Q: The target is Immunity protein 50 from Flavobacteriales: MKMNLSELILERKISDIKIGDNLNHNIEIIKEEEGDIPCIAGFYIRDYFFEIIVAKGIVVGIQFDFQYETRELSFLKFGDVEIVLSENTSLKNFKNFLDKVDIEFETVESKLESTKVILKKSNSSFYFDDENFKLFKLRVF

The starting antibody Fv, numbered sequentially along each chain, is: VH: QVQLKESGPGILQPSQTLSLTCSFSGFSLSFKGFAASWIRQPSGKGLEWLAHIFGDDSAYYNPSLKSRLKISKDTSNNQVFLKITSVDTADTATYYCVQRPGVYWGQGTSVTVSS VL: DIVLTQSPGSLAVSLGQRATISCRASESYKSNKKMAIHWYQQKPGQPPKLLIYRNSNRVSGIPDRFSGSGSRTDFTLTINPVEADDVATYYCQQNKNHQMTFGAGTKLEIK

Co-folded model of the target and the binder:
């Protein structure tokens, strides 16, 4: 079964976890808060591992790495238009999809690190490798 | 605070079914992001994975043992179960339950299959 | 099935020195997928304790003298400096296709 990431983008939540809420589940803390570095908790939905960024008990971000631990594909669907998201999704194809579904975005390039596509309304960032321009991370704040 | 505790029979005879229970406290198995595993370790040997279970009751098994394994859970009682059929002396080990990603482990329960 | 080969099988290191433990996977992904290697410490009579998840991410409460690195098929746990409390067996672990496998372990001792 494919993982639908549209809810994460559109509603800023995955499963029972929503950005802005108190973390009400005893989700496994992987990295405790250290100075200004927020706490990281993690959980699985099947083979999809989500990291939850927590500051002072509040969910402030959700992130997902496309390069790890999944053989199933994820996707975005807006209306009747769909794109598969994987470690093989190119920057060009992703931008073409966003244009097709009329979603505003900004591209931020940082040589030798990544190219970031920011969806303005949802504060979602898609990260593309600076050498092969393939998708590797999604972060929602 | 999350705690896991395994319980089992201690000693069995060959051909019997091993039934193990992992009880969770400080965590609700009703969370859809729940995931747990059973792992065993014979005395003085390495770690061997047996099974995974996820919040949606999806289950995955070690292929070499799959025909003998059944993992399940009882969400209302916060328990995960493992059954191993037709045990023999090779099944003698300490059995651990683990919440994924793997920070929370039980203390383990010792199981001896005596001939 | 992914076989993880750890080396060395045992290692004796002087206090204050560097210990390096290798984990090699029998195969890697052909695409941009990364093998996720997790590192555990186990002391006698205790369950394993997660040190490093996904190659290099140190778990909360683990001293920064523990570090993980590597890519594709070759992964390393480094302990620097080694302290007496580090006497244990160390395991690498992976989860490709929901099939968890462990390395055979590396026993660390103090010279």
């Amino acid at each position: 079964m494919k993982m639908n990431l549209s809810e994460l983008i559109l509603e800023r939540k995955i499963s029972d976890i929503k950005i802005g809420d108190n973390l009400n589940h005893n989700i496994e803390i992987i990295k405790e808060e250290e100075g200004d570095i927020p706490c990281i908790a993690g959980f699985y939905i099947r083979d999809y591992f989500f990291e939850i960024i927590v500051a002072k008990g509040i969910v402030v971000g959700i992130q997902f790495d496309f390069q790890y631990e999944t053989r199933e594909l994820s996707f975005l669907k807006f209306g009747d238009v769909e794109i598969v998201l994987s470690e093989n999704t190119s920057l060009k194809n992703f931008k073409n999809f966003l244009d097709k579904v009329d979603i505003e975005f900004e591209t931020v390039e940082s040589k030798l690190e990544s190219t970031k596509v920011i969806l303005k309304k949802s504060n979602s960032s898609f990260y593309f490798d600076d050498e092969n321009f393939k998708l590797f991370k999604l972060r929602v704040f | 605070q999350v705690q896991l505790k395994e319980s089992g029979p201690g000693i069995l005879q060959p051909s019997q079914t091993l039934s193990l229970t992992c009880s969770f406290s400080g965590f609700s198995l009703s969370f859809k992001g729940f995931a747990a595993s059973w792992i065993r370790q014979p005395s003085g040997k390495g770690l061997e994975w047996l099974a995974h279970i996820f919040g949606d009751d999806s289950a995955y098994y070690n292929p070499s043992l799959k025909s003998r394994l059944k993992i399940s859970k009882d969400t209302s009682n916060n328990q995960v179960f493992l059954k191993i059929t037709s045990v023999d002396t090779a099944d003698t080990a300490t059995y651990y339950c683990v919440q994924r990603p793997g920070v929370y482990w039980g203390q383990g329960t010792s199981v001896t299959v005596s001939s | 099935d992914i076989v993880l080969t750890q080396s060395p099988g045992s290692l004796a290191v002087s206090l204050g020195q560097r210990a390096t433990i290798s984990c090699r996977a029998s195969e890697s992904y052909k695409s941009n997928k990364k093998m996720a290697i997790h590192w555990y410490q186990q002391k006698p009579g205790q369950p394993p304790k997660l040190l490093i998840y996904r190659n290099s991410n140190r778990v909360s409460g683990i001293p920064d003298r523990f570090s993980g690195s590597g890519s594709r098929t070759d992964f390393t746990l480094t302990i620097n400096p080694v302290e007496a409390d580090d006497v244990a067996t160390y395991y690498c672990q992976q989860n490709k296709n929901h099939q968890m496998t462990f390395g055979a372990g590396t026993k660390l001792e103090i010279k």

A: All structures and binding effects discussed here are computed rather than measured.

Q: Is there any binding benefit from arginine in place of heavy-chain Val103 and serine in place of light-chain Asn32?

A: None. The pair is a large predicted liability. Val103 in CDR-H3 touches target Glu28 and hydrogen-bonds to it through the backbone, while Asn32 in CDR-L1 bonds to target Glu87 and Asn132. The mutant cannot be placed reliably on the target, and neither substitution can be singled out.

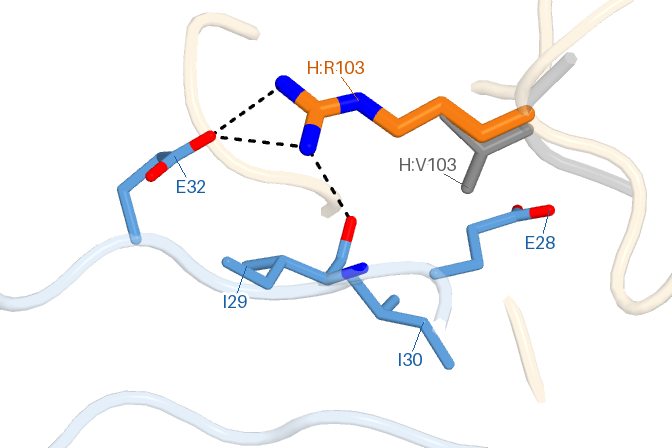
Arginine in place of heavy-chain Val103 is shown near target Glu28 and Ile30, with the old side chain gray, the new one orange and target residues blue. Each close-up shows one of several predicted models, with close polar atoms joined by dashes; the text goes by what most predictions agree on, which may be fewer bonds.

Q: How would you describe the impact of arginine in place of heavy-chain Asp56 and glycine in place of light-chain Ser31?

A: Negative, as modelled. Asp56 in CDR-H2 only grazes target Arg46, whereas Ser31 in CDR-L1 hydrogen-bonds to target Glu87. Neither replacement keeps a steady contact. The missing hydroxyl or a positive charge near Arg46 could be responsible.

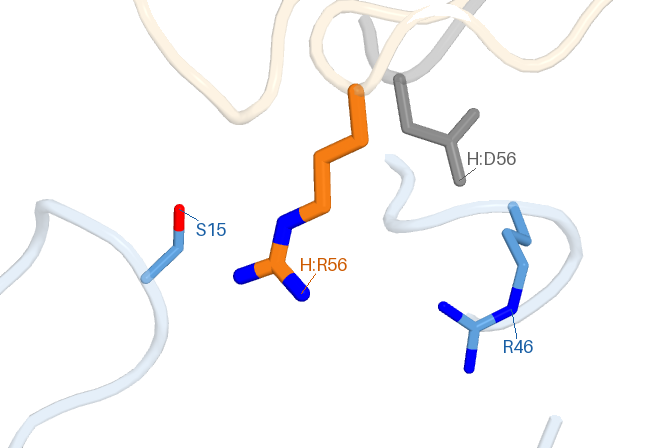
Arginine replaces heavy-chain Asp56 near target Ser15 and Arg46.

Q: Does the mutant with glutamine in place of heavy-chain Arg100 and lysine in place of light-chain Tyr53 lose affinity?

A: Yes, predicted affinity falls sharply. Arg100 in CDR-H3 lies against target Tyr44 and hydrogen-bonds to it. Framework Tyr53 rests on target Ile30 and bonds to Glu51. With both replaced, no dependable binding arrangement emerges.

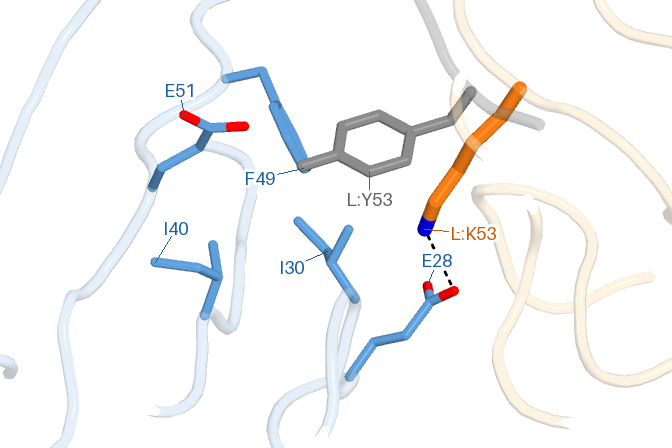
Lysine replaces light-chain Tyr53 near target Ile30, Phe49 and Glu51.

Q: Can you tell me whether serine in place of heavy-chain Arg100 improves affinity?

A: No, predicted affinity drops steeply. The complex is too uncertain to assign new contacts, but serine is probably too short to reproduce arginine's hold on target Tyr44.

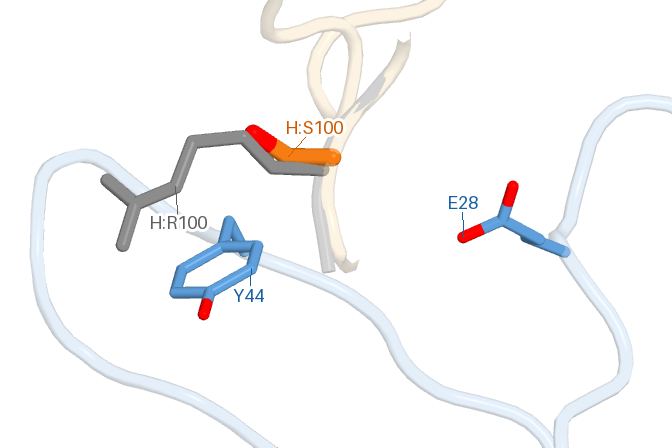
Serine replaces heavy-chain Arg100 near target Glu28 and Tyr44.

Q: Should leucine in place of heavy-chain Phe54, with asparagine in place of heavy-chain Asp56, count as a gain of binding?

A: No, it is a large computed loss. Both sit in CDR-H2, where Phe54 leans on target Arg46 and Asp56 hardly reaches it. Losing the ring may matter more, but there is no trustworthy mutant complex to confirm that.

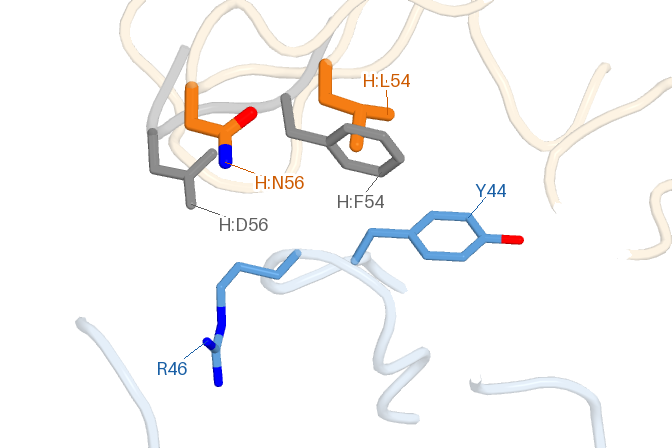
Leucine and asparagine replace heavy-chain Phe54 and Asp56 near target Tyr44 and Arg46.

Q: Is there any benefit from histidine in place of light-chain Tyr53?

A: Yes, a predicted benefit, making this the current lead. This framework position trades tyrosine's contacts with target Ile30 and Glu51 for packing against Phe49. Heavy-chain Gln99 also gains hydrogen bonds to target Asn26 and Glu28, though other bonds disappear. The smaller ring may let the antibody settle more favorably.

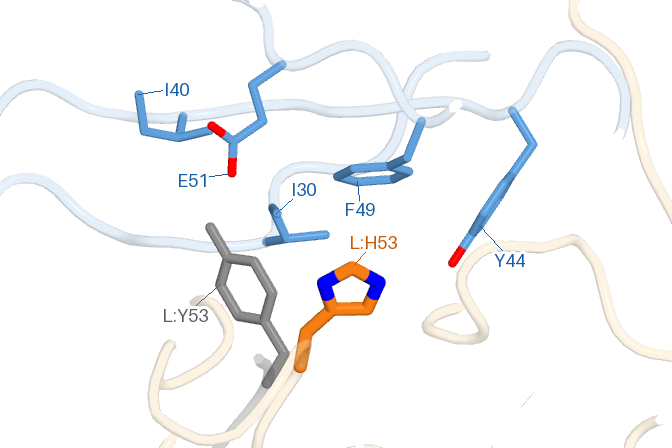
Histidine replaces light-chain Tyr53 near target Ile30, Phe49 and Glu51.

Q: What is the impact of isoleucine in place of light-chain Met35?

A: Positive, by prediction, so it joins His53 in the current lead. Either side chain in CDR-L1 merely brushes target Tyr68, so direct contact does not explain the gain. The effect may be indirect: among other shifts, heavy-chain Ala35 gains packing against target Tyr44, and heavy-chain Arg100 a hydrogen bond to it.

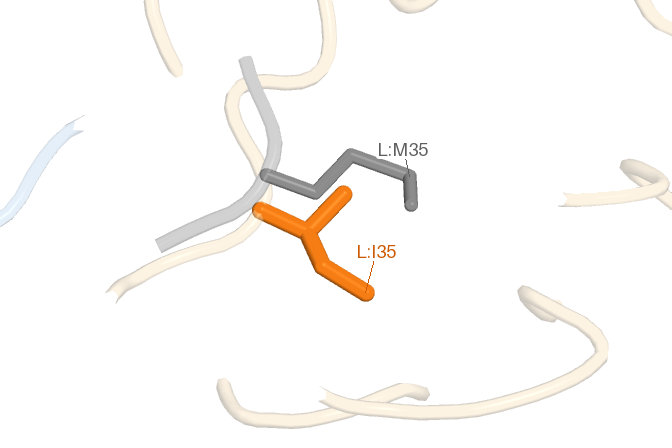
Isoleucine replaces light-chain Met35, with no target residue close enough to be drawn.

Q: Does the mutant with glutamate in place of heavy-chain Ser58 lose affinity?

A: Yes, affinity is predicted to fall. Serine in CDR-H2 has no lasting contact, while glutamate forms a salt bridge with target Arg46. However, heavy-chain Ala35, Phe54 and Arg100 lose interactions with target Tyr44, which seems to outweigh the new charge pair.

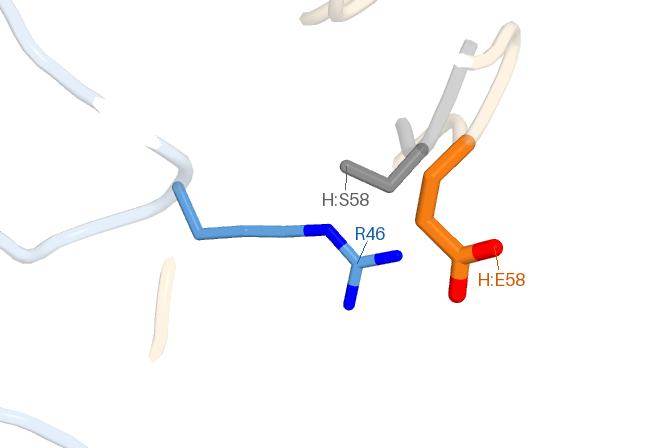
Glutamate replaces heavy-chain Ser58 near target Arg46.

Q: Does affinity improve with tyrosine in place of light-chain His53 and phenylalanine in place of light-chain His98?

A: No, computed affinity drops. Tyrosine regains its bond to target Glu51 but leaves Phe49. Phenylalanine in CDR-L3 keeps histidine's contacts with target Asp47 and Arg71 and adds Arg46. Reduced heavy-chain packing on target Tyr44 may contribute, though either substitution could be the cause.

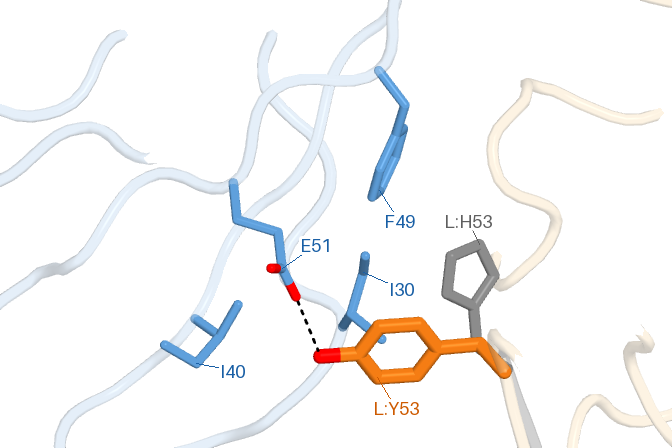
Tyrosine replaces light-chain His53 near target Ile30, Phe49 and Glu51.

Q: Should aspartate in place of light-chain Ser31, with tyrosine in place of light-chain His53, be considered a gain of binding?

A: No, modelled binding is far weaker. Ser31 has no steady contact in the current lead, and aspartate puts a negative charge beside target Glu87. Tyrosine again exchanges target Phe49 for Glu51. Repulsion plausibly contributes, but its effect is not isolated.

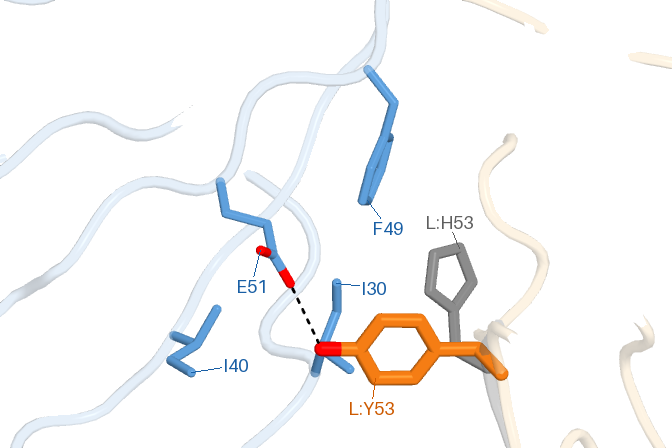
Tyrosine replaces light-chain His53 beside target Ile30, Ile40, Phe49 and Glu51.

Q: Is there any binding benefit from aspartate in place of heavy-chain Gly26?

A: None. It is a predicted liability. The glycine backbone in CDR-H1 hydrogen-bonds to target Asn26, whereas aspartate only skims His25 and Asn26. Glycine may permit a loop shape that aspartate adopts less easily.

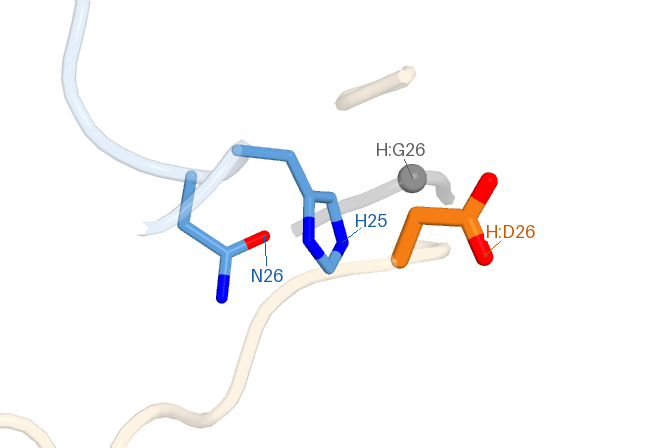
Aspartate replaces heavy-chain Gly26 near target His25 and Asn26.

Q: How would you describe the impact of arginine in place of heavy-chain Phe31 and valine in place of heavy-chain Tyr104?

A: Strongly negative, as computed. Phe31 in CDR-H1 nestles against target Asp16, Ile17, Ile27 and Phe43, and arginine swaps that largely hydrophobic packing for a salt bridge to Asp16. Valine in CDR-H3 loses tyrosine's contact with target Glu28. Either loss could matter.

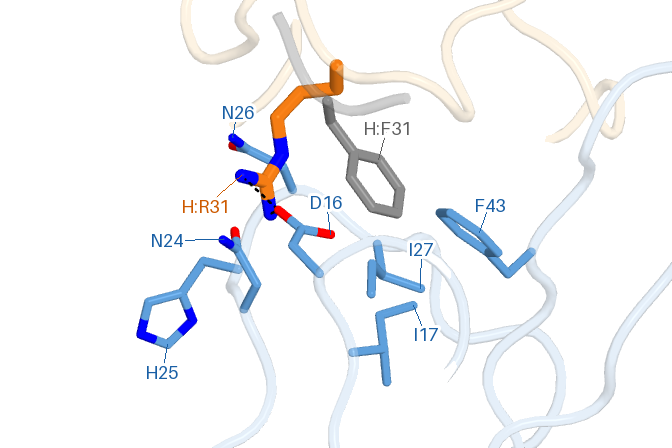
Arginine replaces heavy-chain Phe31 near target Asp16, Ile17, Ile27 and Phe43.

Q: Does the mutant with isoleucine in place of heavy-chain Arg100 lose affinity?

A: Yes, the predicted loss is large. Isoleucine still touches target Tyr44, but its side chain cannot hydrogen-bond, and heavy-chain Ala35 and Phe54 lose their packing on that ring. Taken with serine, this suggests the position needs both reach and a polar tip.

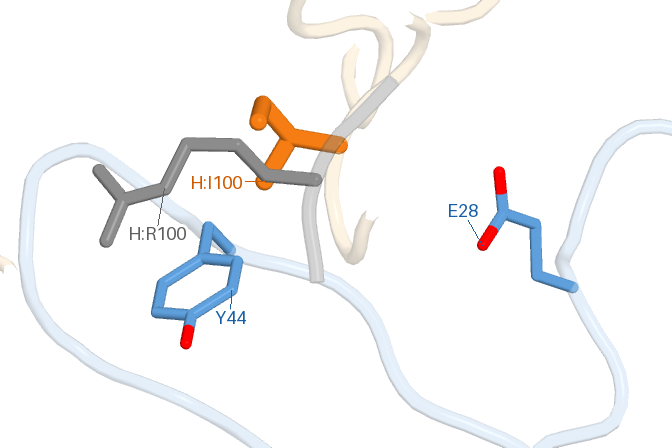
Isoleucine replaces heavy-chain Arg100 near target Glu28 and Tyr44.

Q: Can you tell me whether alanine in place of heavy-chain Gly102 improves affinity?

A: No, expected affinity drops greatly. In CDR-H3, Gly102 and Val103 both make backbone hydrogen bonds to target Glu28, and these vanish with alanine. Even a methyl group apparently crowds or reshapes the loop.

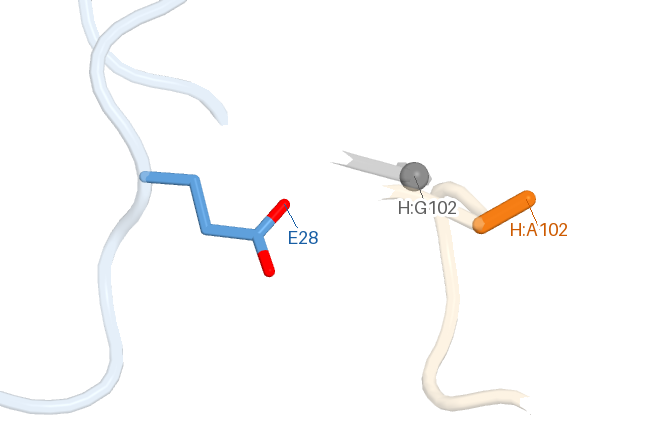
Alanine replaces heavy-chain Gly102 near target Glu28.

Q: Should leucine in place of heavy-chain Phe54, on its own, count as a gain of binding?

A: No, predicted binding is much weaker. Phenylalanine lies against target Tyr44 and Arg46, while leucine holds neither. A flat ring probably suits those aromatic and guanidinium groups better than a branched chain. This could also explain the earlier pairing with heavy-chain Asn56.

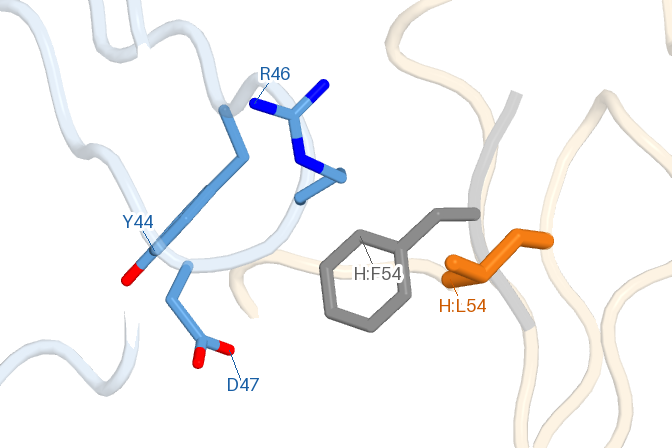
Leucine replaces heavy-chain Phe54 near target Tyr44, Arg46 and Asp47.

Q: Is there any benefit from tyrosine in place of heavy-chain Phe54 and glycine in place of light-chain His98?

A: Yes, a predicted benefit, and both enter the current lead. Tyrosine preserves the aromatic packing on target Tyr44 and Arg46, while glycine largely gives up histidine's contacts with target Asp47 and Arg71. Light-chain Asn32 gains a backbone bond to target Gln67. These contacts do not clearly explain the gain or assign it to either substitution.

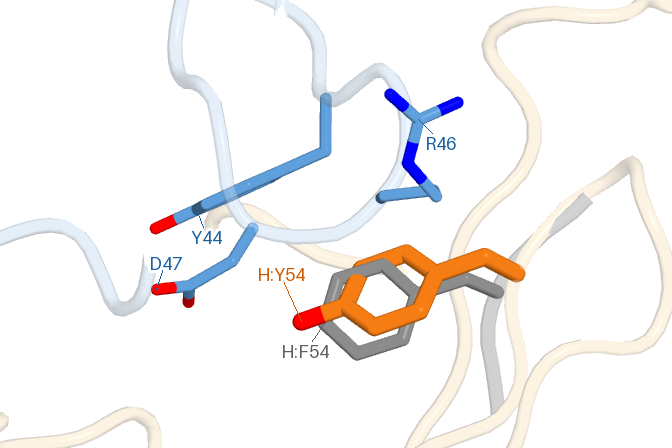
Tyrosine replaces heavy-chain Phe54 near target Tyr44, Arg46 and Asp47.

Q: Which design is best overall?

A: The one carrying heavy-chain Tyr54 and light-chain Ile35, His53 and Gly98, which is predicted to bind far better than the starting antibody: VH: QVQLKESGPGILQPSQTLSLTCSFSGFSLSFKGFAASWIRQPSGKGLEWLAHIYGDDSAYYNPSLKSRLKISKDTSNNQVFLKITSVDTADTATYYCVQRPGVYWGQGTSVTVSS VL: DIVLTQSPGSLAVSLGQRATISCRASESYKSNKKIAIHWYQQKPGQPPKLLIHRNSNRVSGIPDRFSGSGSRTDFTLTINPVEADDVATYYCQQNKNGQMTFGAGTKLEIK

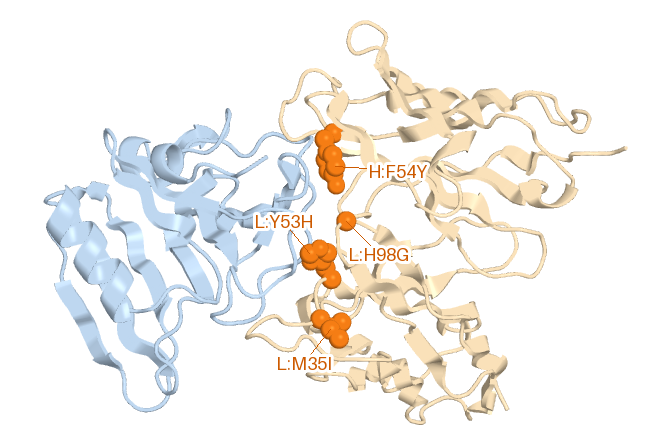
The final complex shows the target in pale blue, the binder in pale orange and the side chains that differ from the start as orange spheres.

Q: What does this target want from a binder?

A: In the heavy chain, the predictions favor a long hydrogen-bonding arginine at 100 and an aromatic ring at 54 around target Tyr44. They favor glycine at 102, where the loop backbone holds target Glu28, and at 26. Heavy-chain Phe31 seems suited to target Ile17 and Ile27, although that evidence comes from a paired substitution.

In the light chain, they favor histidine at 53 against target Ile30 and Phe49, and isoleucine at 35, while 98 can do without a side chain alongside heavy-chain Tyr54. Light-chain Ser31, Asn32, Lys33 and Lys34 supply polar and positive groups to target Asp65, Gln67 and Glu87.

The predictions argue against shortening heavy-chain Arg100, replacing those heavy-chain glycines, removing the ring at heavy-chain 54 and, probably, placing an acid beside target Glu87. They favor preserving existing packing over trading it for a new salt bridge.